The target is aminoglycoside N(6')-acetyltransferase type 1: MQIRATADGHDRDWLALRRAFIPELNSREHAAILRQFMAESAGFQAFVAHADDGQAMGFAEVSVRTDYVNGCEFRPALYLEGIYVDPGQRGRGVARALCEAAEGWGLEQGCREFASDVHQNDAGSLAAHAALGFEETERVVFFRRPIRQRQGA

The starting nanobody, numbered sequentially along its chain: DVQLVESGGGLVQPGGSLRLSCAYSGSIYGIVSVDWYRQAPGKERELVAGIFLRGIFGADSTNYADSVKGRFTISRDSAKNTVYLQMNSLKPEDTAVYYCNAETRFFGRYKDYWGQGTQVTVSS

In silico complex, binder last:
């Protein structure tokens, strides 16, 4: 298994894996989303795992977060934006290898922590994060209130 | 923007069944969950069931309120961009307006979209 870095939004294997991940979107829509990720981050990197025969097995997408990140003590932080492993490739250490490659890149970017978030009701993703060695740090509640529009102003 | 259209509400007898549908459209990239909420008169809106379309590794996962476990089933048909709530063994307590919610995530930024709601009435 080899892990390959890419930031090319038209990368064939990366887009094919994204289409398996989110089949509702076509390749053009996926490429547009990836372009937006790259434009809005201080750093962005994807990693694609390949079998020895060259078959694409999964990907991870990470960013560098320079602002506050819940549960982190240091800035910048490496942030897991998405991770996917083809169903037939699960249980073979693919996700762990992707995270390790991402951590190596994060160190080069000056990151000391690797962070992520999960909806508190998503038990599957909670369990998977624990299996990857992430620790739960905090649960948060968000509040908002609309600002009233001034009449005639 | 994401548009949500609910359907399938109505009047049923206790013990009956309904299937609610939530069709989503528009800028659907980034949808990470589609959930059903309900709100009975004079009560707070509460989560009924959720499906997380983009869980870690790409596997769907589901969650249910304790009051509906074993009676309600959430599922999706990605070819139709639709999430279903199958409601079996309905009780008068299930009477509420049911809302579909889609949550998008893009670069750590979350945004909610809501449907208009569909009435479910279980008459005793």
């Amino acid at each position: 298994m080899q892990i390959r870095a890419t930031a090319d939004g038209h990368d064939r294997d990366w887009l094919a894996l994204r289409r398996a991940f989110i089949p509702e979107l076509n390749s053009r829509e996926h490429a547009a989303i990836l372009r937006q990720f790259m434009a809005e981050s201080a750093g962005f990197q994807a990693f694609v795992a390949h079998a020895d025969d060259g078959q694409a097995m999964g990907f991870a997408e990470v960013s560098v977060r320079t602002d506050y990140v819940n549960g982190c003590e240091f800035r910048p932080a490496l942030y897991l934006e998405g991770i996917y492993v083809d169903p037939g490739q699960r249980g073979r250490g693919v996700a762990r290898a992707l995270c390790e490659a991402a951590e190596g890149w994060g160190l080069e970017q000056g990151c000391r922590e690797f962070a992520s978030d999960v909806h508190q009701n998503d038990a599957g993703s909670l369990a998977a994060h624990a299996a990857l060695g992430f620790e739960e740090t905090e649960r948060v509640v968000f509040f908002r209130r609309p600002i009233r529009q001034r009449q005639g102003a | 923007d994401v548009q949500l259209v609910e359907s399938g509400g109505g009047l049923v007898q206790p013990g009956g069944s309904l299937r609610l549908s939530c069709a989503y459209s528009g800028s659907i990239y980034g949808i990470v969950s589609v959930d059903w909420y309900r709100q009975a008169p004079g009560k707070e809106r509460e989560l009924v069931a959720g499906i997380f379309l983009r869980g870690i590794f790409g596997a769907d996962s589901t969650n249910y309120a304790d009051s509906v476990k074993g009676r309600f089933t959430i599922s999706r048909d990605s070819a139709k961009n639709t999430v279903y709530l199958q409601m079996n063994s309905l009780k008068p307590e299930d009477t509420a307006v049911y809302y579909c919610n889609a949550e998008t995530r893009f670069f750590g930024r979350y945004k909610d979209y809501w449907g208009q709601g569909t009435q479910v009435t279980v008459s005793s």

All structures and effects described here were computed, and none has been confirmed by experiment.

The first variant was L53T+R105Y+G108E. In the binder's CDR3, R105 had formed salt bridges with target E81 and D117, while G108 grazed target R65 and E81. L53 in CDR2 just reached target E24. Predicted binding was reduced, and no reliable complex emerged. Losing the arginine beside those acids was a plausible cause, though the mutations were not separated.

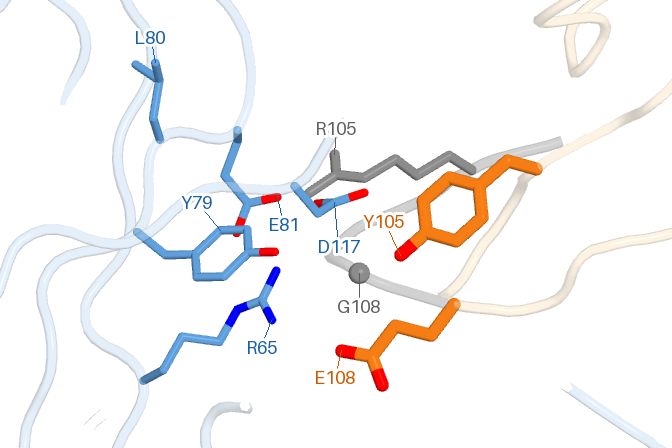
R105Y and G108E near target R65, E81 and D117, with old side chains gray, new ones orange and target residues blue. Each close-up shows one of several predicted models, with close polar atoms joined by dashes; only those that persist from model to model count as bonds in the text.

R54→Y, in CDR2, replaced an arginine that lay against target F21 and I22 and paired with E24. It was predicted to be harmless, and the starting design remained the reference, the best so far. Tyrosine kept the packing, added target P23 and hydrogen-bonded to E24, so a long polar side chain seemed to serve even without a charge.

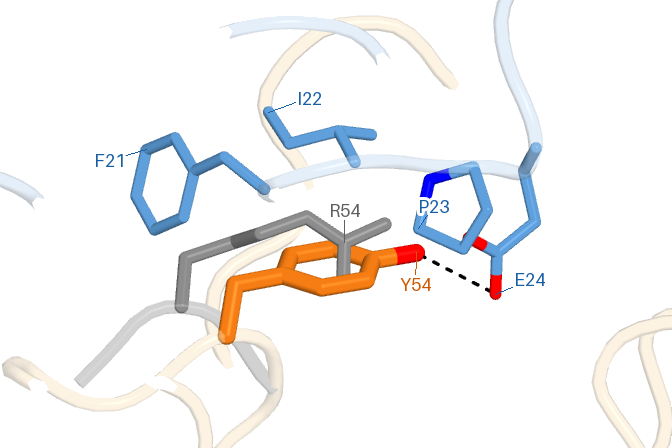
R54Y beside target F21, I22, P23 and E24.

Y29L+F57H+R105I touched all three loops. Y29 had rested on target L25 and I33, F57 had sat among target V85, A95, A128 and L132, and R105 had paired with the target's acids. This variant scored below the reference and could not be placed with confidence. R105 was again missing, but any of the mutations could have contributed.

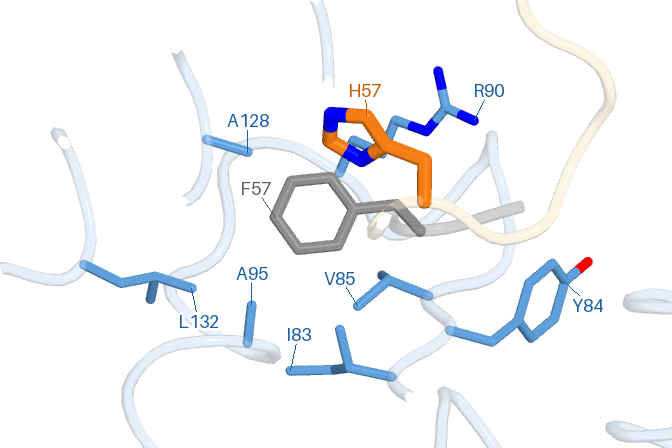
F57H among target I83, V85, R90, A95, A128 and L132.

F57→D put an acid in place of that CDR2 phenylalanine, which had also made backbone hydrogen bonds to target I83 and R90. Predicted affinity was higher, and this became the reference. D57 gave up the hydrophobic patch for a salt bridge with target R90, and binder I56 gained a backbone hydrogen bond with target V85. The charge pair and the new backbone pairing apparently outweighed the lost packing.

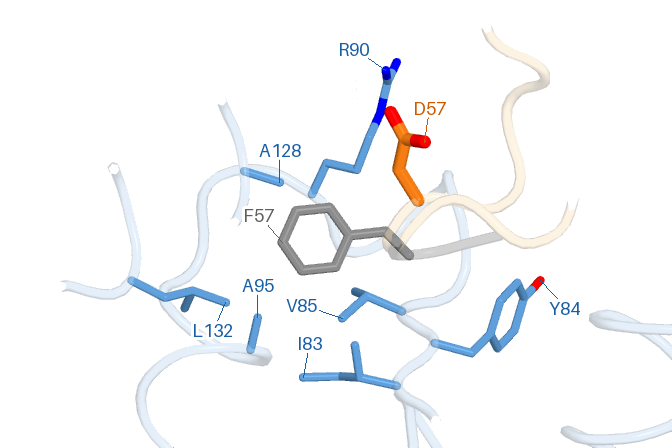
F57D with target I83, V85, R90 and A128.

F52→Y added a hydroxyl to a CDR2 ring lying against target H119, N121 and D122. Predicted binding was essentially unchanged, so the reference stayed. Tyrosine met the same residues, which suggested that the ring did the work and the hydroxyl added little.

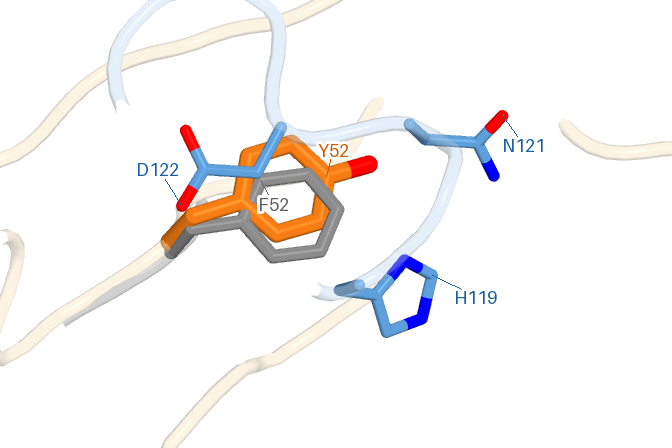
F52Y against target H119, N121 and D122.

Y110→K, in CDR3, removed a tyrosine that both leaned on and hydrogen-bonded to target D117. The mutation was predicted to be harmful. Although its charge might have suited the aspartate, lysine settled against target F142, and binder R105 lost its hold on target E81. The rigid ring probably presented a donor to D117 better than a flexible chain could.

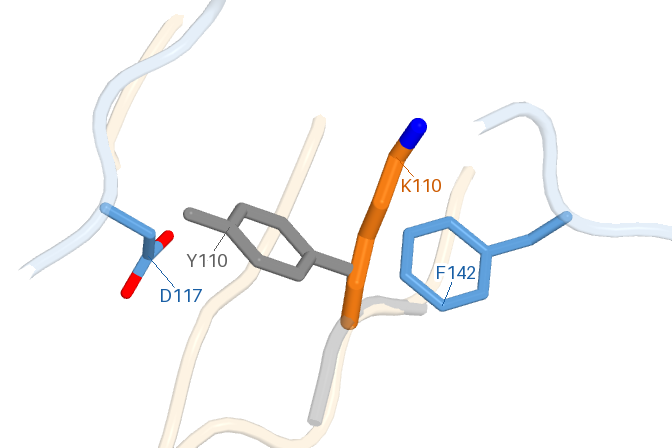
Y110K with target D117 and F142.

Y29G+F52Y removed the CDR1 ring from target L25 and I33 and repeated the substitution beside target H119, N121 and D122. The pair scored above the reference and was carried forward. G29 only skimmed target I22 and L25, while Y52 kept the old contacts. Since F52→Y alone had been neutral, glycine was the likelier source of the gain, perhaps by relieving crowding or freeing the loop.

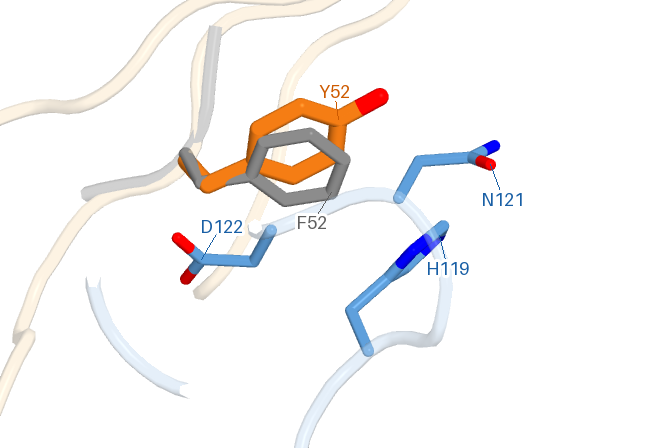
F52Y alongside target H119, N121 and D122.

In S33D+Y52H+F107Y, the old serine had brushed target H119, Y52 had covered the H119 loop, and F107 in CDR3 had nestled among target F37, E40, S41, F44 and E81. Predicted affinity was much lower, with no dependable binding mode. All three replacements were more polar, but without a structure to trust, the cause stayed unclear.

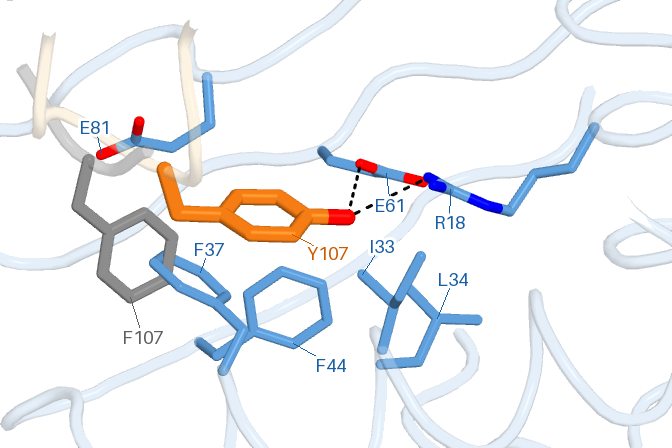
F107Y near target F37, F44, E61 and E81.

G30→Y added a large side chain at a CDR1 position with no consistent target contact. It was predicted to be helpful and joined the reference. The ring lay against target I33 and F37 and hydrogen-bonded to Q36, and binder I28 gained contact with target L25. Tyrosine likely suited this helix face because it offered both a nonpolar surface and a polar tip.

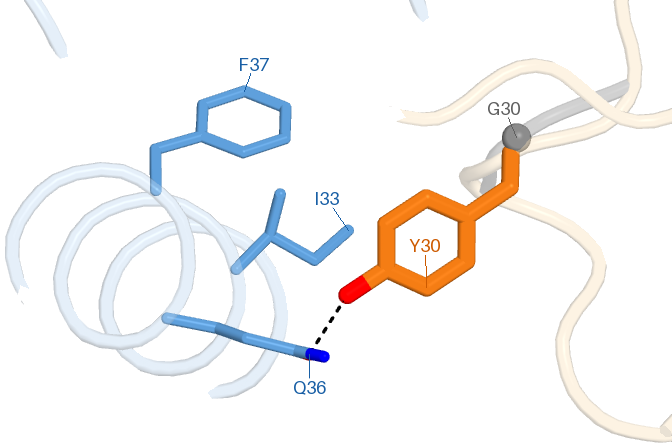
G30Y beside target I33, Q36 and F37.

R105M+F107V+G108L rewrote much of CDR3, where R105 had paired with target E81 and D117, F107 had occupied the site by target F37 and F44, and G108 had lightly touched target R65 and E81. The variant scored far below the reference, and its placement was uncertain. Lost charge, a smaller residue at 107 and extra bulk at 108 were all possible reasons.

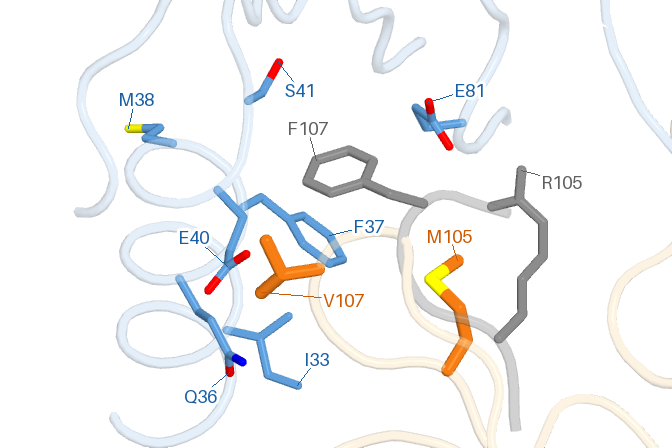
F107V and R105M laid onto the earlier design's pose, near target F37, E40, S41 and E81.

S33→A removed a CDR1 hydroxyl from the fringe of target H119. Predicted binding stayed about level, and the mutation was not kept. Alanine made the same faint contact, so the hydroxyl seemed dispensable.

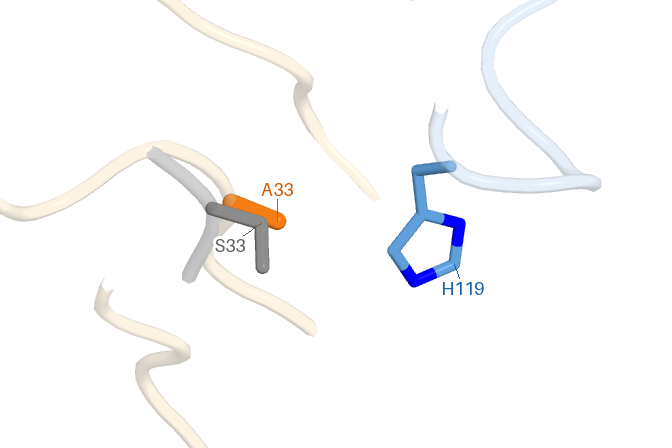
S33A next to target H119.

F107→R swapped the ring amid target F37, E40, S41, F44 and E81 for a long cation. This was predicted to be harmless, leaving the reference as it was. Arginine retained much of the packing and hydrogen-bonded to target S41 and the E40 backbone. However, it lost F44 and sat near the positive target R65, and binder R105 lost its salt bridge to E81. The gains and losses may have cancelled.

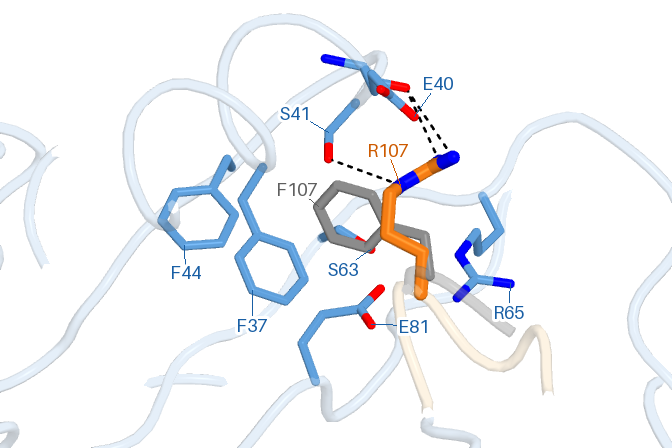
F107R among target F37, E40, S41, F44, R65 and E81.

G29→L restored a side chain where glycine had been skimming target I22, L25 and I33. Predicted binding was sharply reduced. Leucine made only marginal contacts itself, while binder I28 came away from target E24 and L25, and binder Y30 from target I33. Together with the earlier removal of tyrosine, this suggested that bulk at 29 kept CDR1 from seating well.

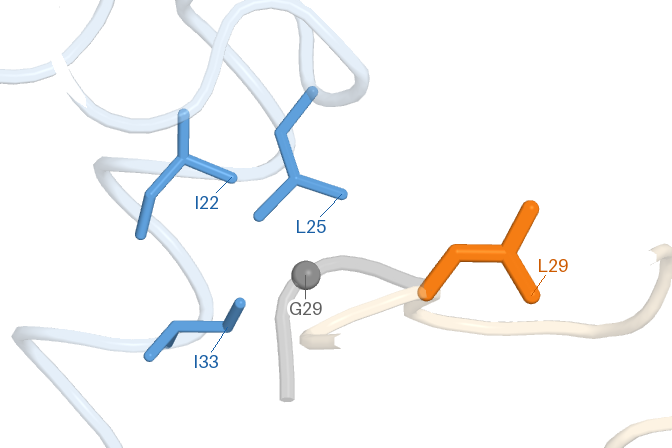
G29L near target I22, L25 and I33.

S33A+G55S+D57F altered the serine near target H119, a CDR2 glycine grazing target F21, I83 and S125, and the aspartate against target R90. Predicted affinity was lower. A33 and S55 made only light contacts, and F57 lay against target V85 and R90. As S33→A had been neutral and aspartate had already beaten phenylalanine, the reversion was the main suspect, though S55 could have shared the cost.

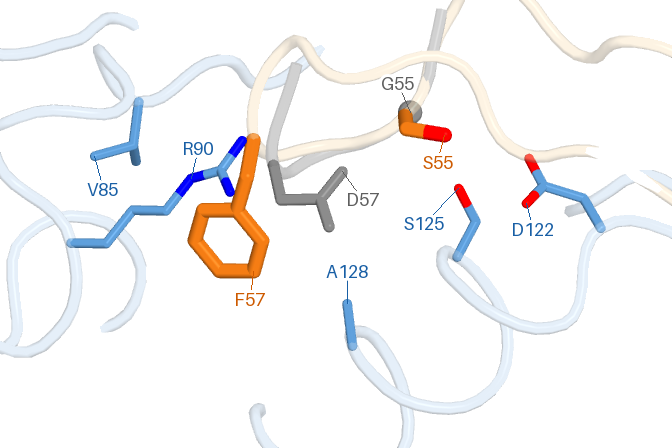
D57F and G55S with target V85, R90, D122 and S125.

S33A+F107R+D112S combined the mutations by target H119 and in the F37 site with one at a CDR3 aspartate that had no lasting target contact. It scored above the reference and replaced it. A33 and R107 behaved as before, and S112 stayed clear of the target. New hydrogen bonds linked binder S61 to the target G124 backbone, binder E103 to target H119, and binder R105 to the target L80 backbone. The first two mutations had each been neutral, so the gain came from D112→S or from the combination. Shedding a negative charge may have suited this acidic surface, but no direct contact showed it.

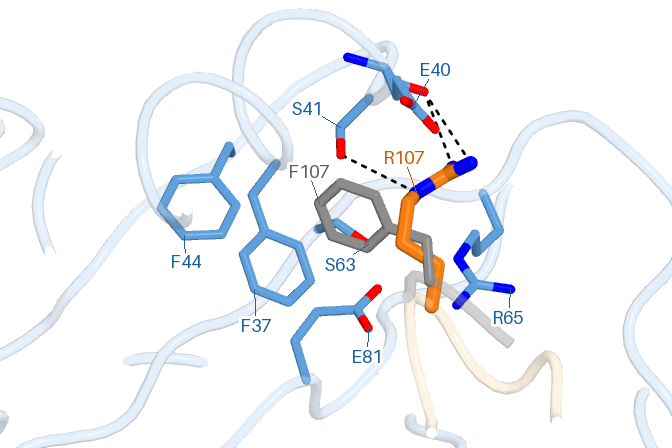
F107R with target F37, E40, S41, R65 and E81.

Y52H+R54V shrank two CDR2 residues, the tyrosine on target H119, N121 and D122 and the arginine on target F21, I22 and E24. The pair was predicted to be very harmful. H52 kept only target D122, and V54 lay against target G124. Binder I56 lost its backbone bond to target V85, and binder D57 its salt bridge to target R90. The loop appeared to have slipped, though neither mutation could be singled out.

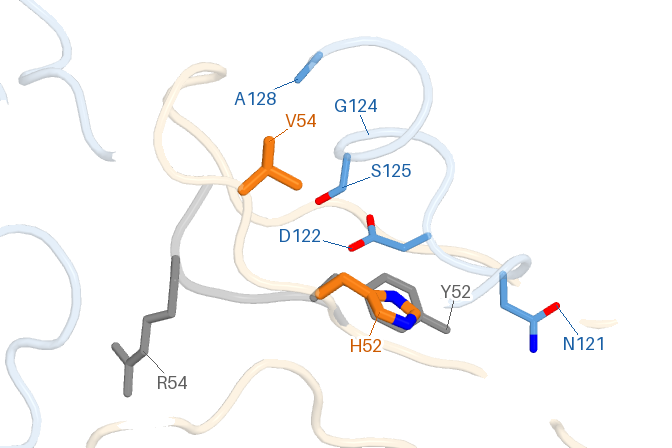
R54V and Y52H, with the old binder laid onto the new pose, near target N121, D122, G124 and S125.

R107→L replaced the arginine that touched target F37, E40 and E81 and hydrogen-bonded to S41. Predicted binding was about the same, and arginine was retained. Leucine covered similar ground and kept the backbone bond to target R65, while binder R105 regained its salt bridge with E81. With phenylalanine, arginine and leucine performing alike, filling this site seemed to matter more than charge.

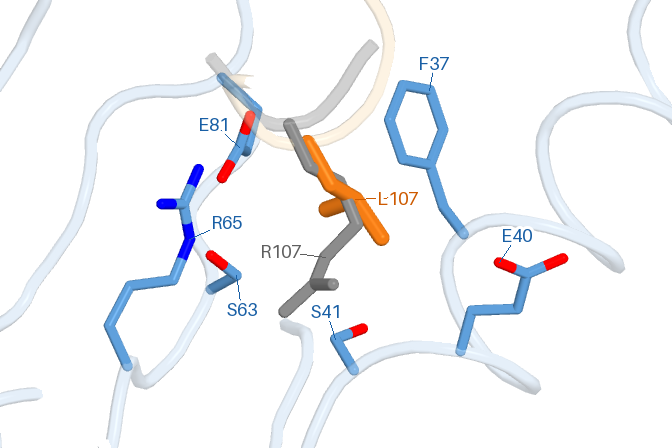
R107L among target F37, E40, S41, R65 and E81.

R105→F removed the arginine that paired with target D117 and hydrogen-bonded to the target L80 and E81 backbone. It scored far below the reference. Phenylalanine still touched D117 but made none of those polar bonds, and several hydrogen bonds elsewhere disappeared. This isolated mutation supported the inference that the site needed a positively charged donor, consistent with every earlier variant lacking R105.

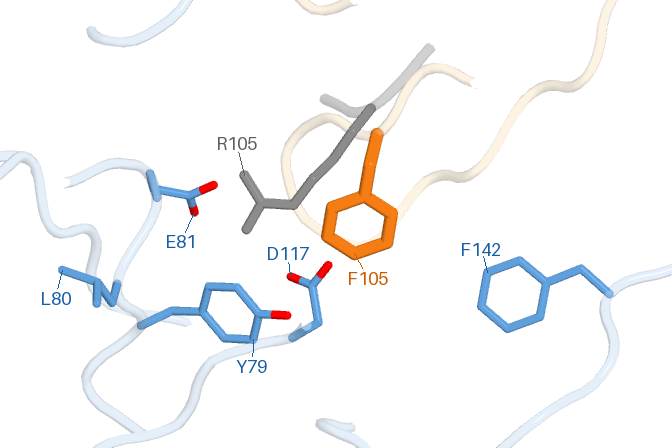
R105F beside target L80, E81 and D117.

The best design overall carried Y29G+G30Y+S33A+F52Y+F57D+F107R+D112S, with a confidently modelled interface and predicted binding far above the start: DVQLVESGGGLVQPGGSLRLSCAYSGSIGYIVAVDWYRQAPGKERELVAGIYLRGIDGADSTNYADSVKGRFTISRDSAKNTVYLQMNSLKPEDTAVYYCNAETRFRGRYKSYWGQGTQVTVSS

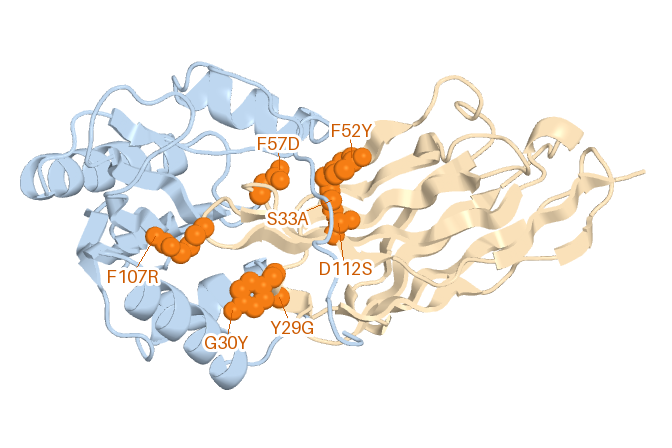
The final complex, with the target pale blue, the binder pale orange and side chains that differ from the start as orange spheres.

For this target, the predictions favored a binder with arginine at 105 facing target D117 and the L80 and E81 backbone, backed by tyrosine at 110. In CDR2 they favored aspartate at 57 opposite target R90, an aromatic ring at 52 on the H119 loop, and arginine or tyrosine at 54 by target F21 and E24. CDR1 did best with glycine at 29 and tyrosine at 30, reaching target I33 and Q36. Position 107 accepted varied large side chains against target F37, and 33 accepted serine or alanine, while the case for serine at 112 rested on a combined variant. The things to avoid were an uncharged residue at 105, bulk at 29, lysine at 110, and shrinking 52 and 54 together.